Interviewer: The target is a pilus assembly protein from Enterobacteriaceae: MAFRLWQTGLHIQQDQVVIIALEHVRSRWSLRRWWQIPLVSGIVQQGQIIHLDALADALREWRRELPIQHCVRIAFPASKTLQKTLSRPALRLRESEQVEWITHSMAQSLDMEPETLCFDYLEHAHENLYCVTAARHHDVNLLSRLAKMLRLHLSAITPDASALQGFLPWLSAEEQCLAWYHGERWLWATRSAWGSCSTADAPSASQLASTLSYSSEQVVQCTAQAIATPHLDPWCTLSFQQPPLPACSDAFAVALGLALGER

The starting nanobody, numbered sequentially along its chain, is: QVQLVESGGGLVQAGGSLRLSCAASGFDVYLDLMAWYRQAPGKEREWVAAIEPGGGSTRYADSVKGRFTISRDNAKNTVYLQMNSLKPEDTAVYYCNVNRNDANLGLNQYWGQGTQVTVSA

The predicted pose of the binder on its target:
Amino acid sequence: MAFRLWQTGLHIQQDQVVIIALEHVRSRWSLRRWWQIPLVSGIVQQGQIIHLDALADALREWRRELPIQHCVRIAFPASKTLQKTLSRPALRLRESEQVEWITHSMAQSLDMEPETLCFDYLEHAHENLYCVTAARHHDVNLLSRLAKMLRLHLSAITPDASALQGFLPWLSAEEQCLAWYHGERWLWATRSAWGSCSTADAPSASQLASTLSYSSEQVVQCTAQAIATPHLDPWCTLSFQQPPLPACSDAFAVALGLALGER
Amino acid sequence: QVQLVESGGGLVQAGGSLRLSCAASGFDVYLDLMAWYRQAPGKEREWVAAIEPGGGSTRYADSVKGRFTISRDNAKNTVYLQMNSLKPEDTAVYYCNVNRNDANLGLNQYWGQGTQVTVSA
């Protein structure tokens, strides 16, 4: 008996929730199911969950369709994160001391109370650096509460731009950055970094590339639309795609990236 | 307060060299993405070179690859642009830039005043 786990990516958008379930067998990705669940106006505004109970209610029918064994990753808005690189102290710290030091350093840098932050970090010991991602505890906790209300087996809460890193294996060596346009924002990802950018600040992919200090050819748009600039269809990553597919296929890019994410 | 001050611009003949400096204050150049941009008269500002935080991976626009080198001196909190084999097309105001993630969970770009580079035929 093979243990097969559905890797499920869930992306809450302003007007809908999009969800992808993938199965990974012998290094190949197969689409199991997709869902596109409309939301009543006002439940979500500009990446903020305004009405948590209404959101949970909208997802209850979907939840009943999940198997008993499942694994869900939920996107978090990259625009509500702060990423900073910190110098590591020369003296080696215990893990609890590292966490405390990072927390106070981030809080001081942000002019915020330490108790309101949660964070994740990567240590680059040979460069004496921490790469830190911080968010407000309240905002992350809303997603944890949603998962609890729906009895989901939540494996990760992942920044939406970071989810795009799941597509990077499909880029050529010259292609360094994947960018996805949605809702007046760009999400972008490279092997080492990710973020978001308002389209007011970067109206085109070329201007986004310049803002990120890349040449235009190094930035690939994540879209199924045929365009002249370098692009990657997010659905091309799947070995099997049984029709019918969703009409708004680009809307699923983050959910796909979450589901593709290793572990 | 973040400040960037460029220096080292001037007039040079084609084939010559210049070294630009960007003295930074209010942050550590080792910890943030530092870049050079330029703007020629009547053109949009364009990216030239970048150096990543930490280990300092560098990137260059195609028009300057092999001729320009970005570097930094962490002790002096200064970023450099070594420009060799200069061409008249390199004539522009050169700007130092940092992208920082500051308060309010937003990305902010900071710019210097610029330094003029003029390359005569």

Designer: All structures and binding outcomes here are computed predictions, not laboratory measurements.

Interviewer: Does Ala35→Pro/Asn101→Ala/Gln109→Arg in the binder improve or worsen binding?

Designer: It improves predicted binding. In CDR3, Ala101 keeps the asparagine's backbone hydrogen bond to target Lys84, and packs against target Leu82 and Lys84 instead of Leu82 and Gln83. Binder positions 35 and 109 still only graze target Ser213 and Thr211, respectively, and binder Tyr37 loses its hydrogen bond to that serine. These contacts don't clearly explain the gain. All three substitutions enter the working design.

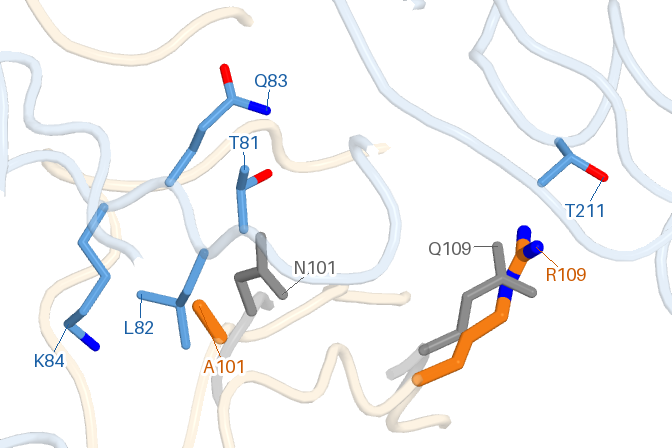
Asn101→Ala and Gln109→Arg near target Leu82, Lys84 and Thr211, with old side chains gray, new ones orange and target residues blue. Only one of the repeated predictions is pictured each time, with dashes for its possible hydrogen bonds; the description keeps to bonds found in a majority of the models.

Interviewer: Does the Asp102→Tyr mutant lose or gain affinity relative to the working design?

Designer: It loses a great deal of predicted affinity. The aspartate only brushes target Leu82 and Leu110, whereas tyrosine packs against Leu110 and hydrogen-bonds to the backbone of target Ser109. But the binder shifts: its Ala101 and Leu105 come off target Leu82, and the bond to target Lys84 disappears. Accommodating the ring seems to cost more than it earns, so Asp102 stays.

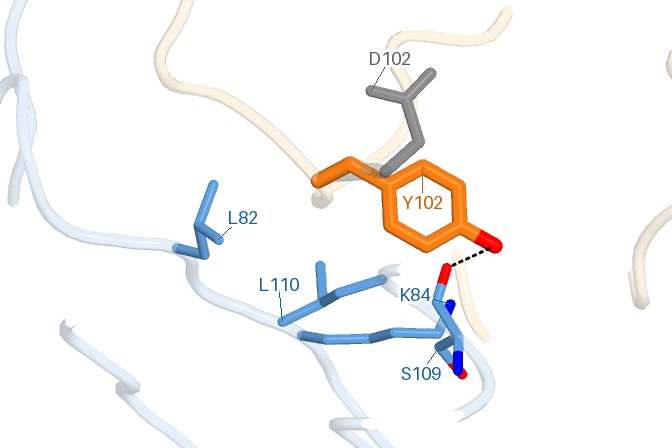
Asp102→Tyr with target Leu82, Lys84, Ser109 and Leu110.

Interviewer: Before I put Ala50→Ile/Arg59→Tyr/Asp102→Ala on the order sheet, does it hurt binding?

Designer: Yes, predicted binding suffers badly, and the mutant has no reliable placement on the target. In the working design, Arg59 of CDR2 hydrogen-bonds to the backbone of target Leu212 and Ser213 and lies against Tyr214, while the other two positions make little contact. Losing arginine's reach and hydrogen-bond donors is a plausible cause, though it isn't tested alone.

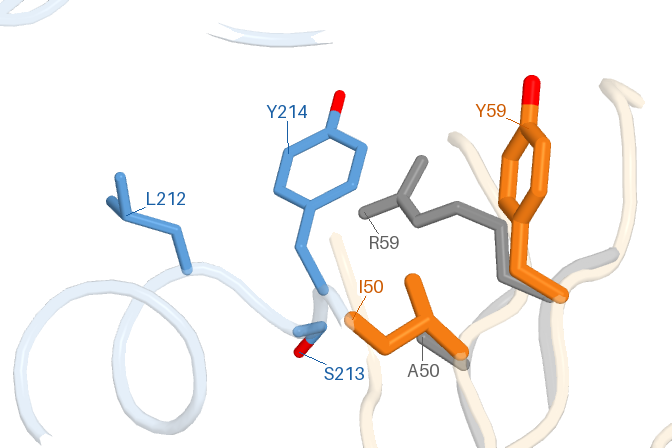
Arg59→Tyr and Ala50→Ile, overlaid on the working design's pose, with target Leu212, Ser213 and Tyr214.

Interviewer: How should Tyr30→Arg/Leu31→Tyr/Asp102→Glu/Leu105→Pro rank against the working design?

Designer: Far below it in predicted binding, with no trustworthy pose. The substitutions disturb two loops at once. In CDR1, Tyr30 normally meets target Glu127 and Leu129, and Leu31 rests on the target strand from Thr85 to Ser87. In CDR3, Leu105 covers target Leu82, Ala135 and Arg136. Proline might distort that loop, but the blame can't be assigned.

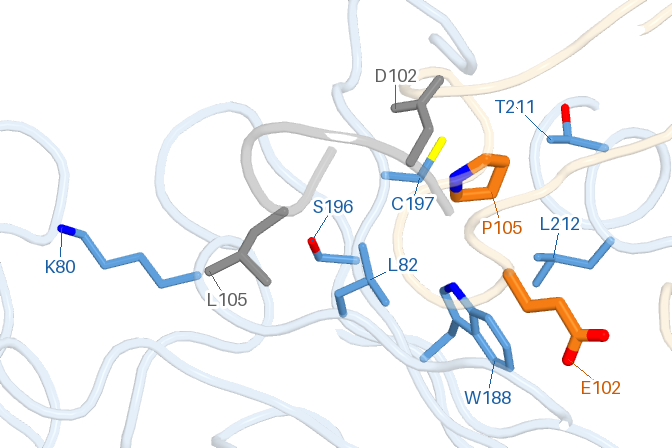
Leu105→Pro and Asp102→Glu, overlaid on the working design's pose, with target residues including Lys80, Leu82 and Trp188.

Interviewer: Is Gly106→Tyr an upgrade?

Designer: No, a predicted downgrade. This CDR3 glycine lightly touches target Leu82, and tyrosine finds no lasting partner. Binder Leu105 gains packing against target Leu110, but binder Ala101 loses its backbone bond to target Lys84. Glycine may allow a loop shape that supports that bond, and it stays.

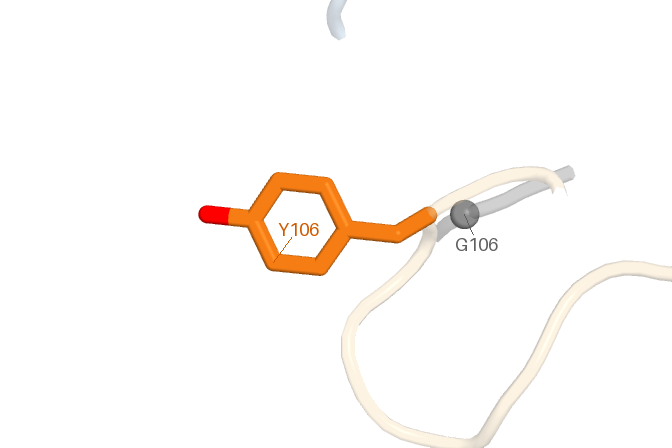
Gly106→Tyr, with no target residue near enough to be drawn.

Interviewer: If you tried Leu107→Tyr, what would you anticipate?

Designer: An improvement in predicted binding. The leucine, also in CDR3, has no consistent contact with the target. Tyrosine packs against target Leu82 and hydrogen-bonds to the backbone of Gln83, while binder Asn104 gains a bond to target Arg136. A ring tipped with a hydroxyl seems to suit this strand, which offers a hydrophobic side chain beside accessible backbone. Tyr107 joins the working design.

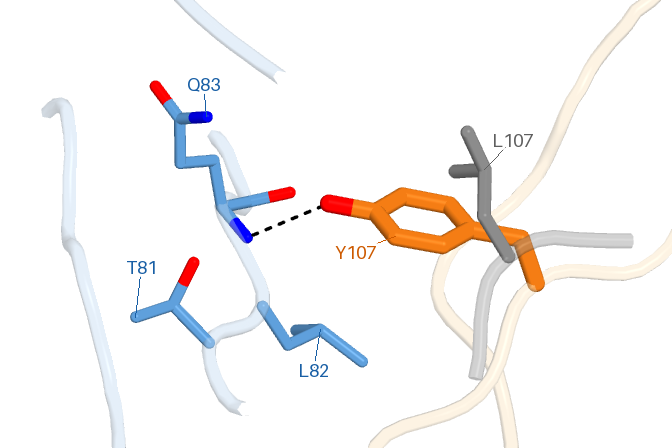
Leu107→Tyr with target Thr81, Leu82 and Gln83.

Interviewer: Does Leu33→Ser/Gly54→Asn/Gly55→Leu/Arg100→Pro improve or worsen binding?

Designer: It sharply worsens predicted binding, and no dependable complex emerges. Binder Leu33 only skims target Leu212 and Ser213, the two CDR2 glycines sit lightly by target Glu127, and binder Arg100 lies near the likewise positive target Lys84. Such marginal contacts don't explain the loss. Altered loop shapes might, since glycine and proline strongly influence backbone geometry.

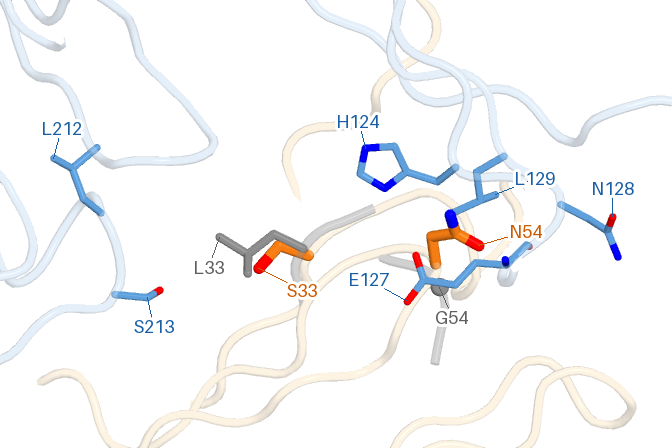
Gly54→Asn and Leu33→Ser, overlaid on the working design's pose, with target Glu127, Leu129, Leu212 and Ser213.

Interviewer: Does Tyr30→Trp lose or gain affinity?

Designer: It is predicted to lose heavily. Tyrosine hydrogen-bonds to the backbone of target Glu127 and leans on Leu129, whereas the tryptophan mutant can't be placed with confidence. The broad, rigid indole may be unable to fit while offering a hydrogen bond in the same direction. Exchanging one aromatic for another isn't necessarily conservative.

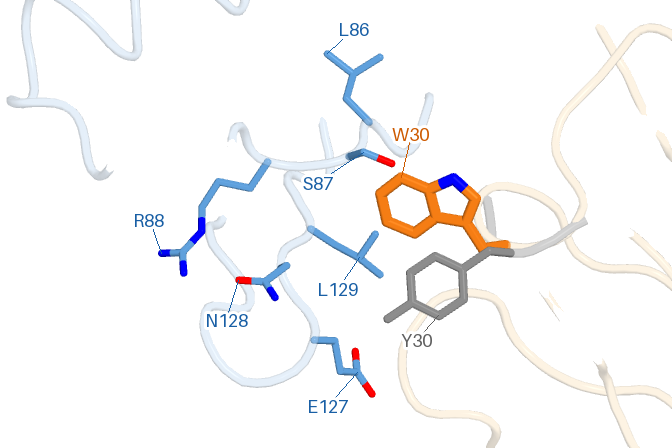
Tyr30→Trp, overlaid on the working design's pose, with target Ser87, Glu127 and Leu129.

Interviewer: Before I order Pro35→Leu/Pro53→Ala/Gly55→Glu/Gly106→Pro, does it hurt binding?

Designer: Yes, modelled binding suffers severely, and the pose is uncertain. None of the original residues makes more than glancing contact, but each is a proline or glycine, so the loops may change shape. Binder Glu55 could also be repelled by target Glu127. This mutant can't separate those possibilities.

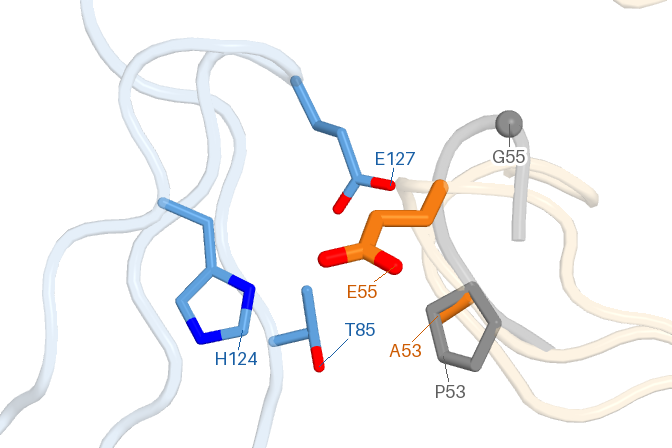
Gly55→Glu and Pro53→Ala, overlaid on the working design's pose, with target Thr85, His124 and Glu127.

Interviewer: How should Tyr30→Arg alone rank against the working design?

Designer: About level in predicted binding. Arginine keeps the bond to the backbone of target Glu127 and trades packing on target Leu129 for a hydrogen bond to target Ser87. Reaching that backbone may matter more than being aromatic. It also suggests this substitution doesn't by itself explain the earlier combination's decline. With no clear gain, Tyr30 stays.

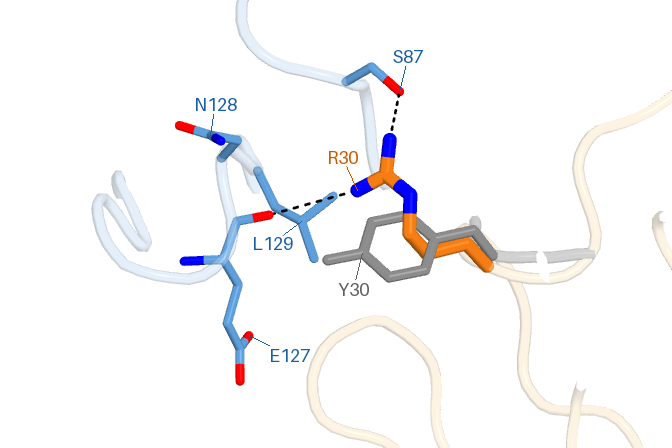
Tyr30→Arg with target Ser87, Glu127, Asn128 and Leu129.

Interviewer: Is Leu31→Phe/Leu33→Gln/Gly55→Thr/Arg109→Tyr an upgrade?

Designer: No, a steep predicted downgrade, without a credible binding arrangement. Of the residues replaced, only Leu31 makes substantial contact, along target Thr85, Leu86 and Ser87. Phenylalanine might crowd that strand, or a polar Gln33 might unsettle CDR1, but neither is examined separately.

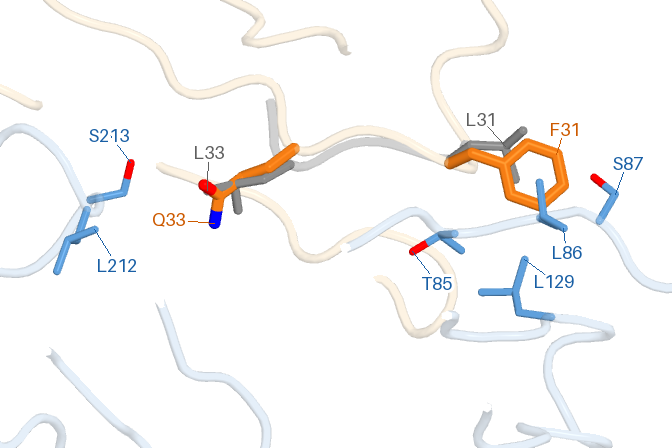
Leu31→Phe and Leu33→Gln, overlaid on the working design's pose, with target Thr85, Leu86, Ser87, Leu212 and Ser213.

Interviewer: What would you anticipate from Gly54→Phe/Arg100→Lys/Asn104→Pro?

Designer: A large decline in computed binding. Phenylalanine packs against target Thr85, Glu127, Leu129 and Cys131, where glycine offers little, and binder Leu31 and Tyr37 gain contacts too. However, binder Tyr30 loses its bond to target Glu127. Pro104, which has no backbone amide hydrogen, gives up asparagine's backbone-to-backbone bond with target Leu110 and its bond to target Arg136. Lys100 still puts a positive charge near target Lys84. The added packing apparently doesn't make up for what is disturbed.

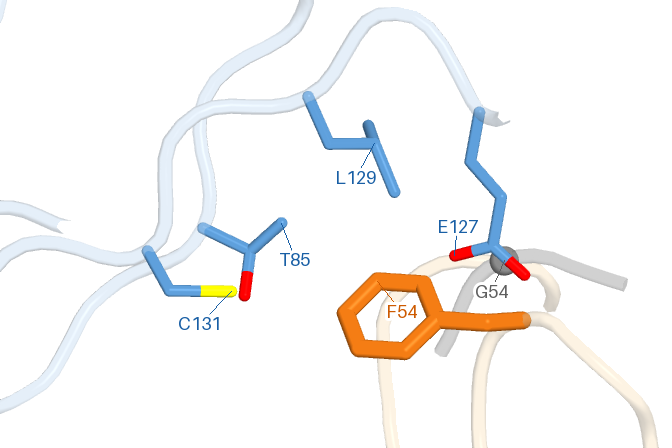
Gly54→Phe with target Thr85, Glu127, Leu129 and Cys131.

Interviewer: Does Gly55→Leu/Arg100→Asn/Asp102→Gln/Leu105→Tyr improve or worsen binding?

Designer: It improves predicted binding. Like the leucine, Tyr105 packs against target Leu82, Met112, Ala135 and Arg136. It exchanges target Ala134 for Leu117 and adds hydrogen bonds to the backbone of target Lys80 and Arg136. Binder Leu55 turns a faint touch on target Glu127 into packing, plus a bond from its own backbone. Asn100 has no stable contact but probably relieves repulsion from target Lys84.

Binder position 102 remains peripheral, and binder Asn104 loses its bond to target Arg136, so that bond appears dispensable. No single substitution can take the credit, and all four enter the working design.

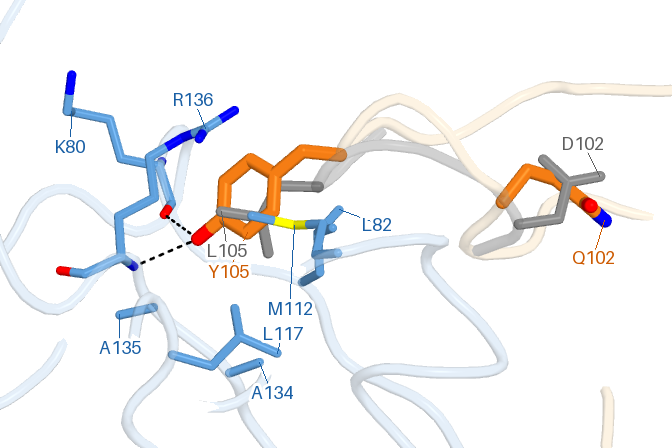
Leu105→Tyr and Asp102→Gln with target Lys80, Leu82, Met112, Leu117, Ala135 and Arg136.

Interviewer: Does Leu31→Trp/Leu55→Tyr/Arg59→Phe/Ala101→Asn lose or gain affinity?

Designer: It loses much of its predicted affinity, and its position on the target is unresolved. Every replaced residue has a partner: Leu31 meets target Thr85, Leu55 target Glu127, Arg59 target Leu212 through Tyr214, and Ala101 target Leu82 and Lys84. Phenylalanine can't supply arginine's hydrogen bonds, and the other rings may be too bulky, though the individual effects are unknown. The mutant is set aside.

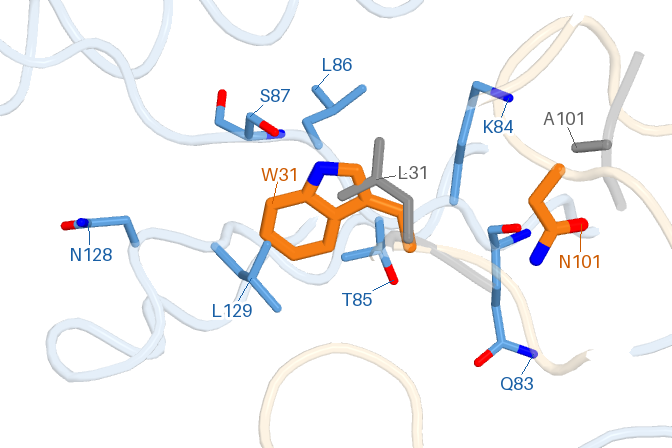
Leu31→Trp and Ala101→Asn, overlaid on the working design's pose, with target Gln83, Lys84, Thr85 and Leu129.

Interviewer: Which design comes out best overall?

Designer: The one carrying Ala35→Pro/Gly55→Leu/Arg100→Asn/Asn101→Ala/Asp102→Gln/Leu105→Tyr/Leu107→Tyr/Gln109→Arg. It is predicted to bind far better than the start, with a confidently modelled interface. Its sequence is: QVQLVESGGGLVQAGGSLRLSCAASGFDVYLDLMPWYRQAPGKEREWVAAIEPGLGSTRYADSVKGRFTISRDNAKNTVYLQMNSLKPEDTAVYYCNVNNAQANYGYNRYWGQGTQVTVSA

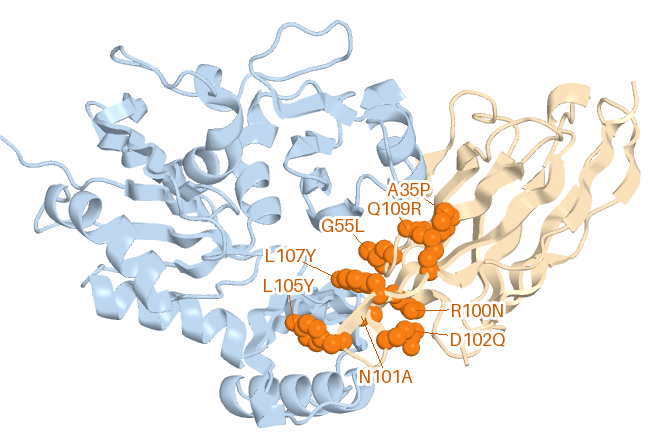
The whole final complex, with the target pale blue, the binder pale orange and side chains that differ from the start as orange spheres.

Interviewer: What does this target want from a binder?

Designer: The predictions favor packing combined with hydrogen bonds to the target's backbone. Around target Leu82, that means tyrosines at binder positions 105 and 107, with only Tyr107 shown to help alone. Alongside them, a small Ala101 keeps its backbone bond to target Lys84, and a neutral residue at binder position 100 may suit that lysine.

At target Glu127, binder position 30 seems to need a hydrogen-bond donor that fits, either tyrosine or arginine. Binder Leu55 adds packing there, and binder Leu31 covers target Thr85. Along target Ser210 to Tyr214, the best design keeps Arg59 as a long donor, together with the framework aromatics Tyr37 and Trp47, which are never varied.

The predictions disfavor tryptophan at binder position 30 and tyrosine at 102 or 106. Less certainly, because the evidence comes from combinations, they disfavor aromatics at 31 or 59 and new prolines in CDR3. Above all, they argue against adding bulk at the expense of the existing bonds to target Lys84 and Glu127.